Q: The target is a bacterial nucleotidyltransferase domain-containing protein: MPEIVEKIKTDLKKSLDKIYADKLKRLILFGSYARGDARSDSDMDFLVVLDIKDSELNVYDEISRMNDDVYDLVLEHEVTISVVPISEEKYQYSIMPFIVNARNEGIAA
The starting binder is a nanobody, numbered sequentially like the target: QVQLQESGGGLVQAGGSLRLSCAVSGIFIFLYQMYWYRQAPGKQRELVAIISPNGKVRYADSAKGRFTISRDNTKNTVYLQMDNLKPEDTAVYYCNAKFLILSYWGQGTQVTVSS

The two are predicted to dock like this:
Amino acid sequence: MPEIVEKIKTDLKKSLDKIYADKLKRLILFGSYARGDARSDSDMDFLVVLDIKDSELNVYDEISRMNDDVYDLVLEHEVTISVVPISEEKYQYSIMPFIVNARNEGIAA
Amino acid sequence: QVQLQESGGGLVQAGGSLRLSCAVSGIFIFLYQMYWYRQAPGKQRELVAIISPNGKVRYADSAKGRFTISRDNTKNTVYLQMDNLKPEDTAVYYCNAKFLILSYWGQGTQVTVSS
Repeated sequence: MPEIVEKIKTDLKKSLDKIYADKLKRLILFGSYARGDARSDSDMDFLVVLDIKDSELNVYDEISRMNDDVYDLVLEHEVTISVVPISEEKYQYSIMPFIVNARNEGIAA
Repeated sequence: QVQLQESGGGLVQAGGSLRLSCAVSGIFIFLYQMYWYRQAPGKQRELVAIISPNGKVRYADSAKGRFTISRDNTKNTVYLQMDNLKPEDTAVYYCNAKFLILSYWGQGTQVTVSS
């Protein structure tokens, strides 16, 4: 795992811990960076698993809550970062391909 | 089919201005975080500006005070106004649209600033 990826994982985790505290259940790096086949134009993709009921989780609200911290990291490290907020229920039981891949290949931060 | 088409690049004298456009088809940008990046020959791609779906903006230090990112969701287009251009702004400029796992890139437009 390249040093920059570890730095971003650590910094993002710190920021999200401040925002969510006990509601942050998991932070999972997935996609090309987790597989080790990222290209220079690849996004660094993170699942943000939250202790919020799936019926109450508004994706736009959660992305908006995280955006300032994510943008700071993108600017500092010049790596495109995507955050995907989901419920613990969806992380555990969803059959959507990218969630299945994150469960199987993802790297916890 | 999603397509991001940059335009508005060209040759300009130092101190001049250019307005880049990124016209998007195949998706509606109102959900998307929109970015401008640039890449000079032999250098790594660098972020220039960000605009969120709700219009919050952030800029790289090299762009602050000279560049302005904006979006027009009704035209499905993002802009980069570049003022007081310097030779070091010479690069290919790319737009990028991102939402959740979705990420789309344009082909780029060349900006050349002569001294």

A: Nothing here is measured; every structure and every effect on binding is a computed prediction.

Q: What consequence does L100A in the binder have for predicted binding?

A: It becomes much weaker, and the model finds no convincing way to seat the binder. Leu100, in the binder's CDR3 loop, rests against the target's Val59 and Val84. Alanine is probably too short to cover this hydrophobic patch. The starting design remains the incumbent, the best so far and the base for the next replacement.

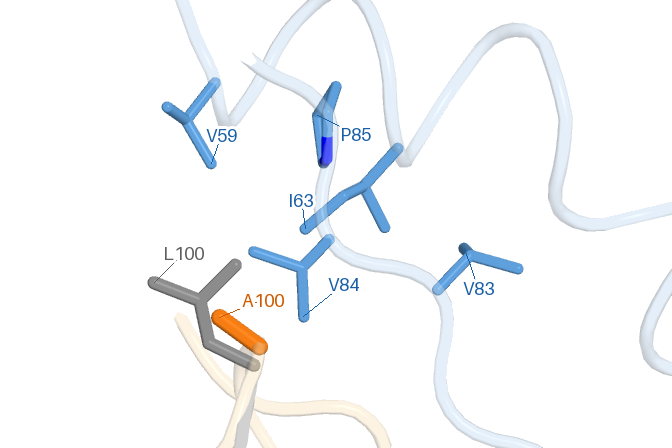
L100A near the target's Val59, Ile63 and Val84, with the old side chain gray, the new one orange and target residues blue. Dashes in these pictures mark polar contacts in a single prediction; the text follows the consensus of the predictions, so the two can differ.

Q: Does Q33L make the binder bind better?

A: No, it is predicted to bind far worse, with no reliable placement. The binder's Gln33, in CDR1, hydrogen-bonds to the target's Asn67 and Tyr71 and lies against that tyrosine. Leucine is similar in size but cannot form those bonds, which suggests this spot needs a polar tip.

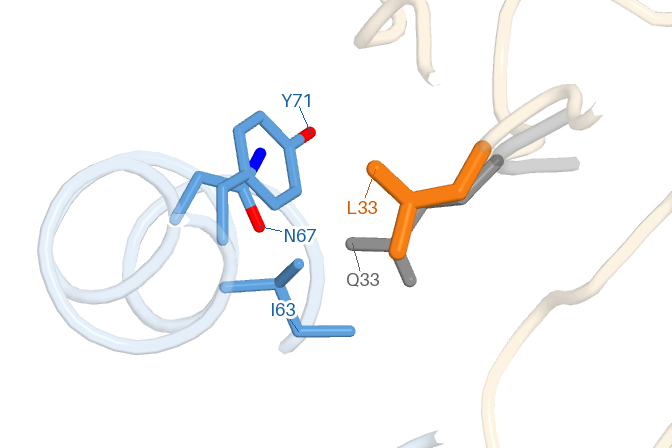
Q33L beside the target's Ile63, Asn67 and Tyr71.

Q: Is predicted binding gained or reduced with I50F/F99E?

A: Greatly reduced, and the binder's position becomes uncertain. In the incumbent, Ile50 of CDR2 leans on the target's Tyr71, and Phe99 of CDR3 on the target's Tyr60. A ring at 50 may crowd the interface, while glutamate at 99 puts a charge where an aromatic contact was. Either or both could be responsible.

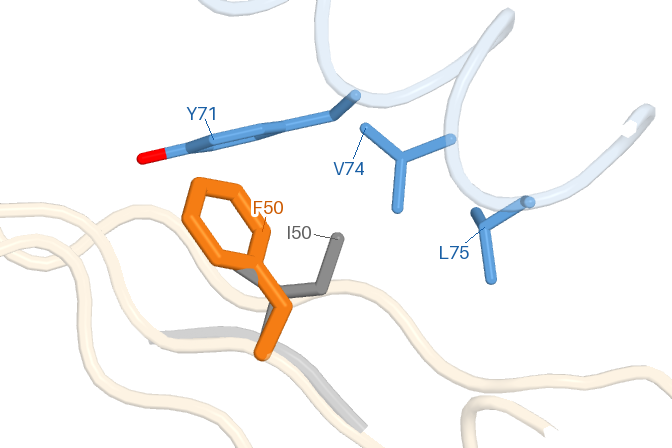
I50F, laid onto the earlier design's pose, near the target's Tyr71, Val74 and Leu75.

Q: Does K56R/R58K leave the binder's affinity intact?

A: No, predicted affinity drops sharply, and no dependable complex emerges. In the binder's CDR2, Lys56 forms a salt bridge with the target's Asp68. Arg58 pairs with the target's Asp68 and Asp72, hydrogen-bonds to the Asp68 backbone and lies against Tyr71. The swap preserves both positive charges, so side-chain shape seems to matter too, though this round cannot separate the positions.

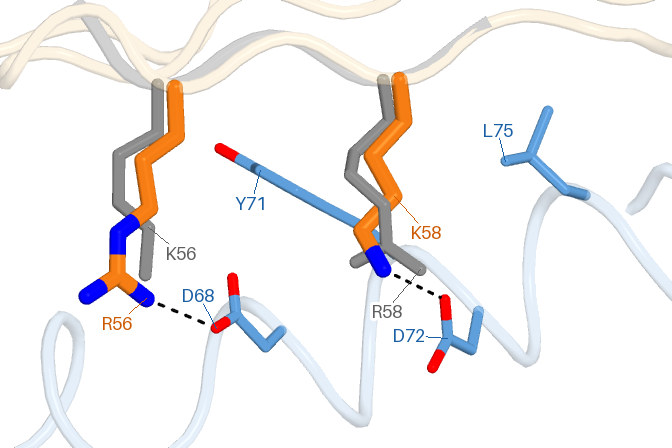
K56R/R58K by the target's Asp68, Tyr71, Asp72 and Leu75.

Q: What does R58D do to binding?

A: Modelled binding becomes much weaker, with no credible pose. The binder's Arg58 offers a positive charge to the target's Asp68 and Asp72. Aspartate would bring a negative charge to that acidic stretch of helix, so repulsion is a likely cause, along with losing the long side chain that covers Tyr71.

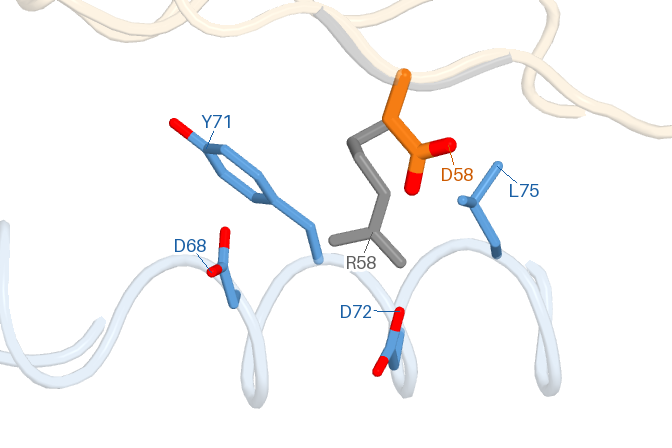
R58D, laid onto the earlier design's pose, facing the target's Asp68, Tyr71 and Asp72.

Q: Does I50V improve binding?

A: No, the prediction is far worse, and the binder has no well-defined position. Valine is just one carbon smaller than the binder's Ile50, which touches the target's Tyr71. The fit against that ring may be very exacting, although the contact alone hardly explains so large a loss.

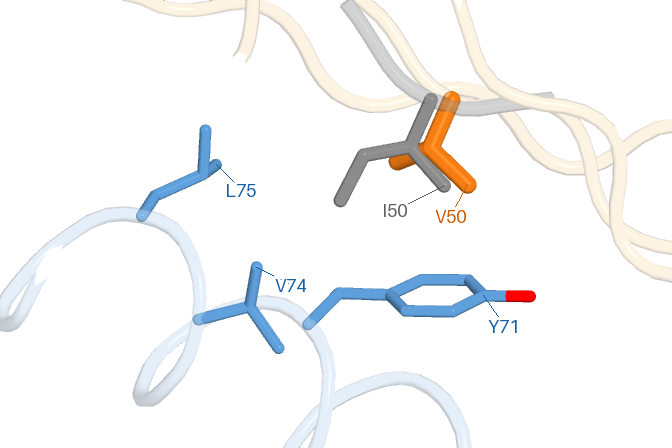
I50V near the target's Tyr71, Val74 and Leu75.

Q: Is binding gained or reduced with I101K?

A: Heavily reduced in the model, which cannot place the binder with any certainty. Ile101, in the binder's CDR3, nestles against the target's Phe30 and Phe98. Lysine would bring a charged group into this aromatic site, where shedding its surrounding water is probably costly.

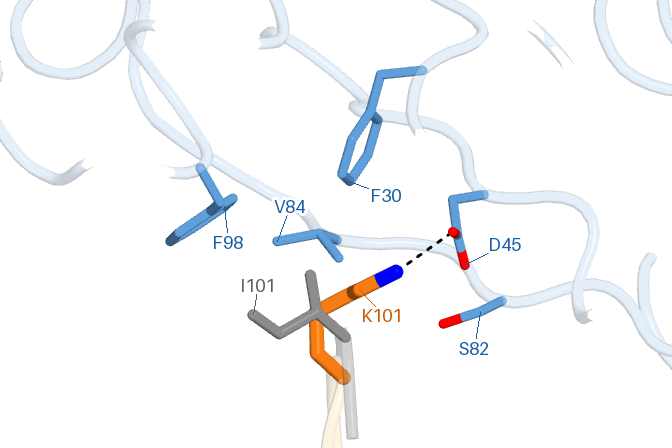
I101K among the target's Phe30, Asp45, Val84 and Phe98.

Q: Does K98R leave affinity intact?

A: Predicted affinity actually increases, so this becomes the incumbent. Like the lysine before it, the binder's Arg98 in CDR3 forms a salt bridge with the target's Asp43 and sits against Thr80. Elsewhere, the binder's Leu100 gains contact with the target's Ile63, while its Arg58 loses the hydrogen bond to the Asp68 backbone. Arginine's longer reach and broad charged end may let the loop settle better, but the contacts give no clear explanation.

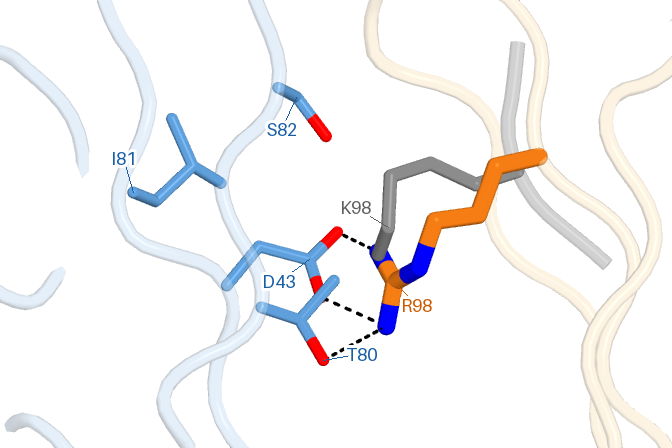
K98R beside the target's Asp43, Thr80 and Ser82.

Q: What consequence does Q33F/R58H have?

A: Binding is predicted to become much weaker, without a trustworthy pose. In this incumbent, the binder's Gln33 and Arg58 both lie against the target's Tyr71, and Arg58 also pairs with Asp68 and Asp72. Phenylalanine is bulky and nonpolar; histidine is shorter than arginine and mostly uncharged, so it is unlikely to sustain the salt bridges. The loss cannot be assigned to either alone.

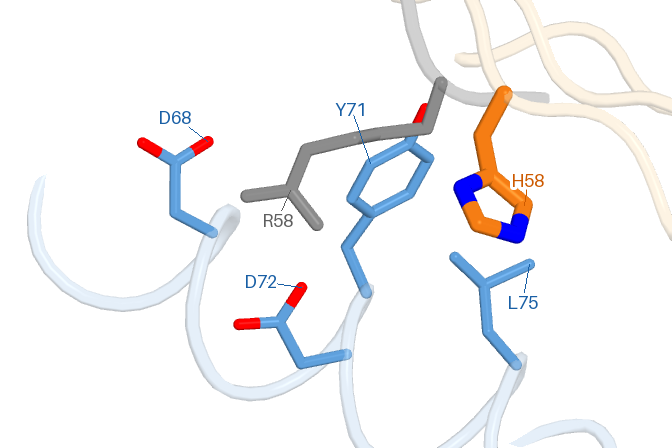
R58H near the target's Asp68, Tyr71, Asp72 and Leu75.

Q: Does N54K make it bind better?

A: No, it is expected to bind worse. The binder's Asn54, in CDR2, only grazes the target's Tyr60. Lysine reaches the target's Ser64 and rests there without hydrogen-bonding, and the binder's Arg98 adds close contact with Asp43. These additions do not explain the decline; possibly a positive charge is unwelcome here. The incumbent keeps Asn54.

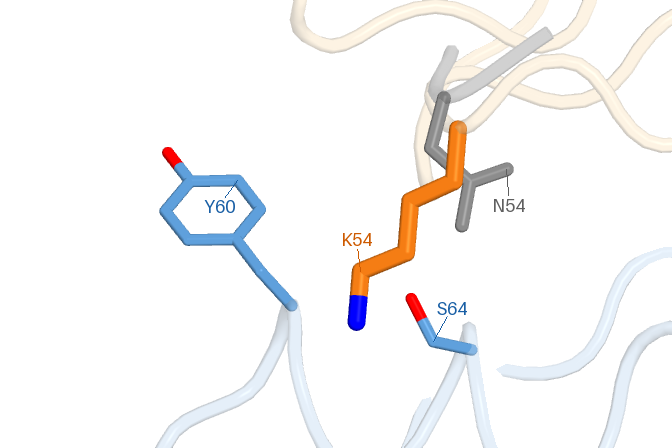
N54K next to the target's Tyr60 and Ser64.

Q: Is binding gained or reduced with Q33E/Y59F?

A: Gained, according to the prediction, and both replacements join K98R in the incumbent. The binder's Glu33 keeps glutamine's contact with the target's Tyr71 and adds a hydrogen bond to it, which Gln33 no longer makes in the K98R design. A carboxylate is a good acceptor for a tyrosine hydroxyl. The binder's position 59, in CDR2, only brushes the target's Leu75 as either tyrosine or phenylalanine. Glu33 is thus the more plausible contributor, but neither replacement is tested alone.

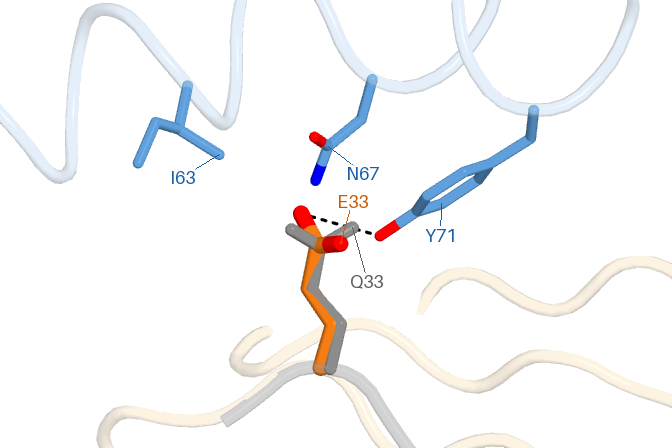
Q33E beside the target's Ile63, Asn67 and Tyr71.

Q: Is affinity intact after N54E?

A: It rises in the model, and Glu54 is carried forward in the new incumbent. The binder's Asn54 scarcely meets the target's Ser64 at this stage, whereas glutamate hydrogen-bonds to both Ser64 and Asn67. The site appears to reward an acceptor with enough reach: asparagine is shorter, and lysine is long but can only donate hydrogen bonds.

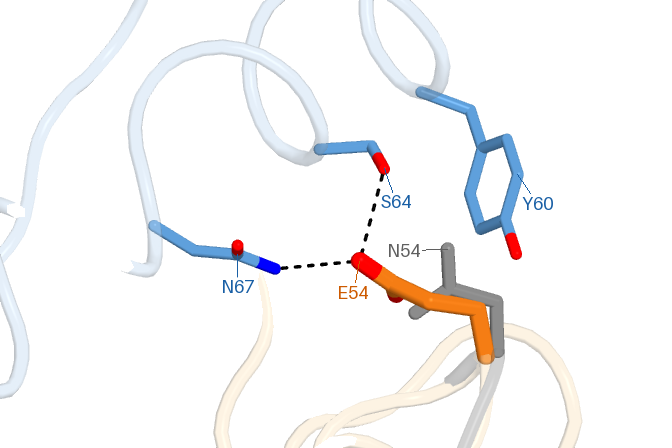
N54E near the target's Tyr60, Ser64 and Asn67.

Q: What does K56R/I101L do to binding?

A: Predicted binding becomes weaker, so the incumbent stands. The binder's Arg56 reproduces what lysine does on the target: hydrogen bonds to Asn67 and the Ser64 backbone, plus close contact and a salt bridge with Asp68. Its Leu101 keeps the target's Phe30 and Phe98 and also reaches Asp45 and Val84, while its Arg58 now presses against Asp68. A wider set of contacts need not be a better fit, and these do not reveal the cause.

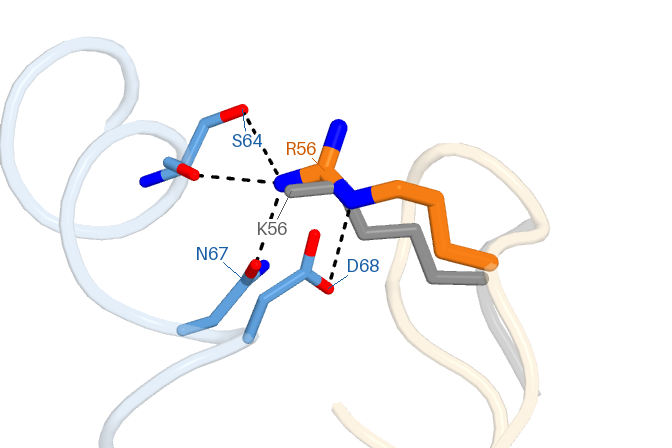
K56R by the target's Ser64, Asn67 and Asp68.

Q: Does K56R alone make it bind better?

A: No, it too is predicted to bind worse, and Lys56 stays. The binder's Arg56 retains its interactions with the target's Asp68 and Ser64 backbone, but trades the Asn67 hydrogen bond for one to the Ser64 side chain. The binder's Arg58 again presses on Asp68. Since the previous round keeps the Asn67 bond and still falls behind, that trade cannot be the whole story. Perhaps arginine's wider end fits less comfortably. The effect of I101L by itself remains unknown.

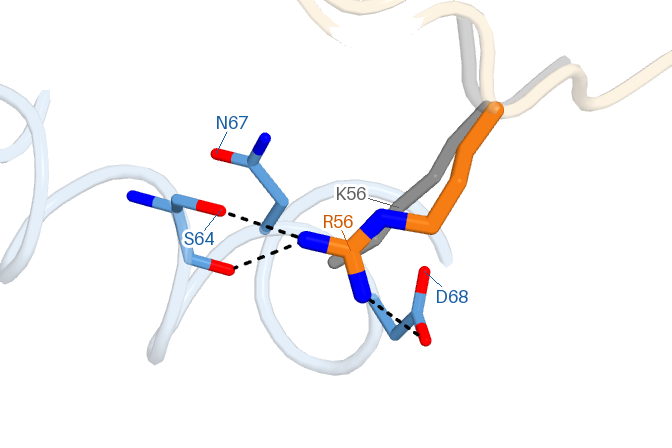
K56R on its own, beside the target's Ser64, Asn67 and Asp68.

Q: Is binding gained or reduced with L100R?

A: Sharply reduced in the prediction, with no settled binding position. Arginine would push a long, charged side chain into the spot where the binder's Leu100 covers the target's Val59 and Val84. Together with the alanine result, this suggests the patch needs both enough bulk and a nonpolar surface.

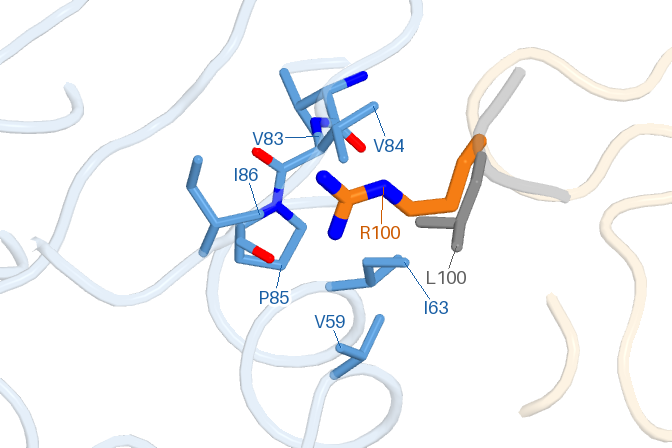
L100R, laid onto the earlier design's pose, near the target's Val59, Ile63 and Val84.

Q: Does S52F leave affinity intact?

A: No, computed affinity falls steeply, and the model cannot dock the binder convincingly. The binder's small Ser52, in CDR2, already touches the target's Tyr71, as do its Glu33, Ile50 and Arg58. There is probably no room for a phenyl ring in this cluster.

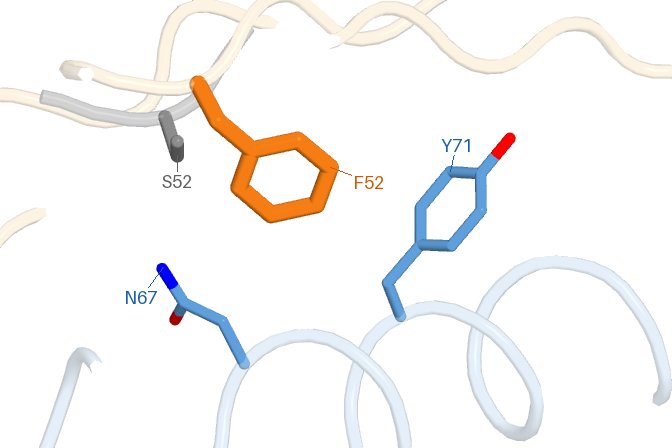
S52F beside the target's Asn67 and Tyr71.

Q: Which design comes out best overall?

A: The one carrying Q33E/N54E/Y59F/K98R. It is predicted to bind far better than the start, and its interface is modelled with confidence. Its sequence is: QVQLQESGGGLVQAGGSLRLSCAVSGIFIFLYEMYWYRQAPGKQRELVAIISPEGKVRFADSAKGRFTISRDNTKNTVYLQMDNLKPEDTAVYYCNARFLILSYWGQGTQVTVSS

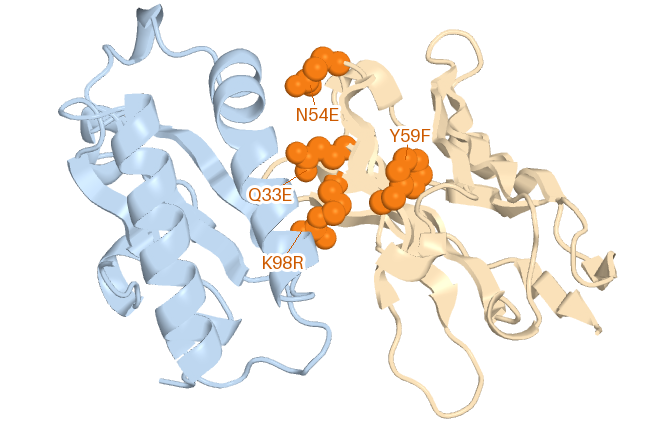
The whole final complex, with the target pale blue, the binder pale orange and side chains that differ from the start as orange spheres.

Q: What does this target want from a binder?

A: The predictions favor a close fit around the target's Tyr71, with isoleucine at binder position 50, a small residue at 52 and a polar acceptor such as glutamate at 33. Along the same helix, they favor Glu54 reaching the target's Ser64 and Asn67, Lys56 pairing with Asp68, and Arg58 spanning Asp68 and Asp72.

In CDR3, they favor Arg98, which pairs with the target's Asp43 and, in the final design, hydrogen-bonds to Ser82. Nonpolar Leu100 covers the target's Val59 and Val84, and Ile101 meets Phe30 and Phe98. The binder's Leu31, Tyr37 and Leu47 also touch the target's Tyr60, Thr80 and Leu75, respectively, but their preferences are untested.

The predictions argue against positive charge at binder positions 54, 100 and 101, an acid at 58, leucine at 33, a bulky ring at 52, and smaller side chains at 50 or 100. Even lysine and arginine need choosing site by site: modelled binding prefers arginine at 98 and lysine at 56.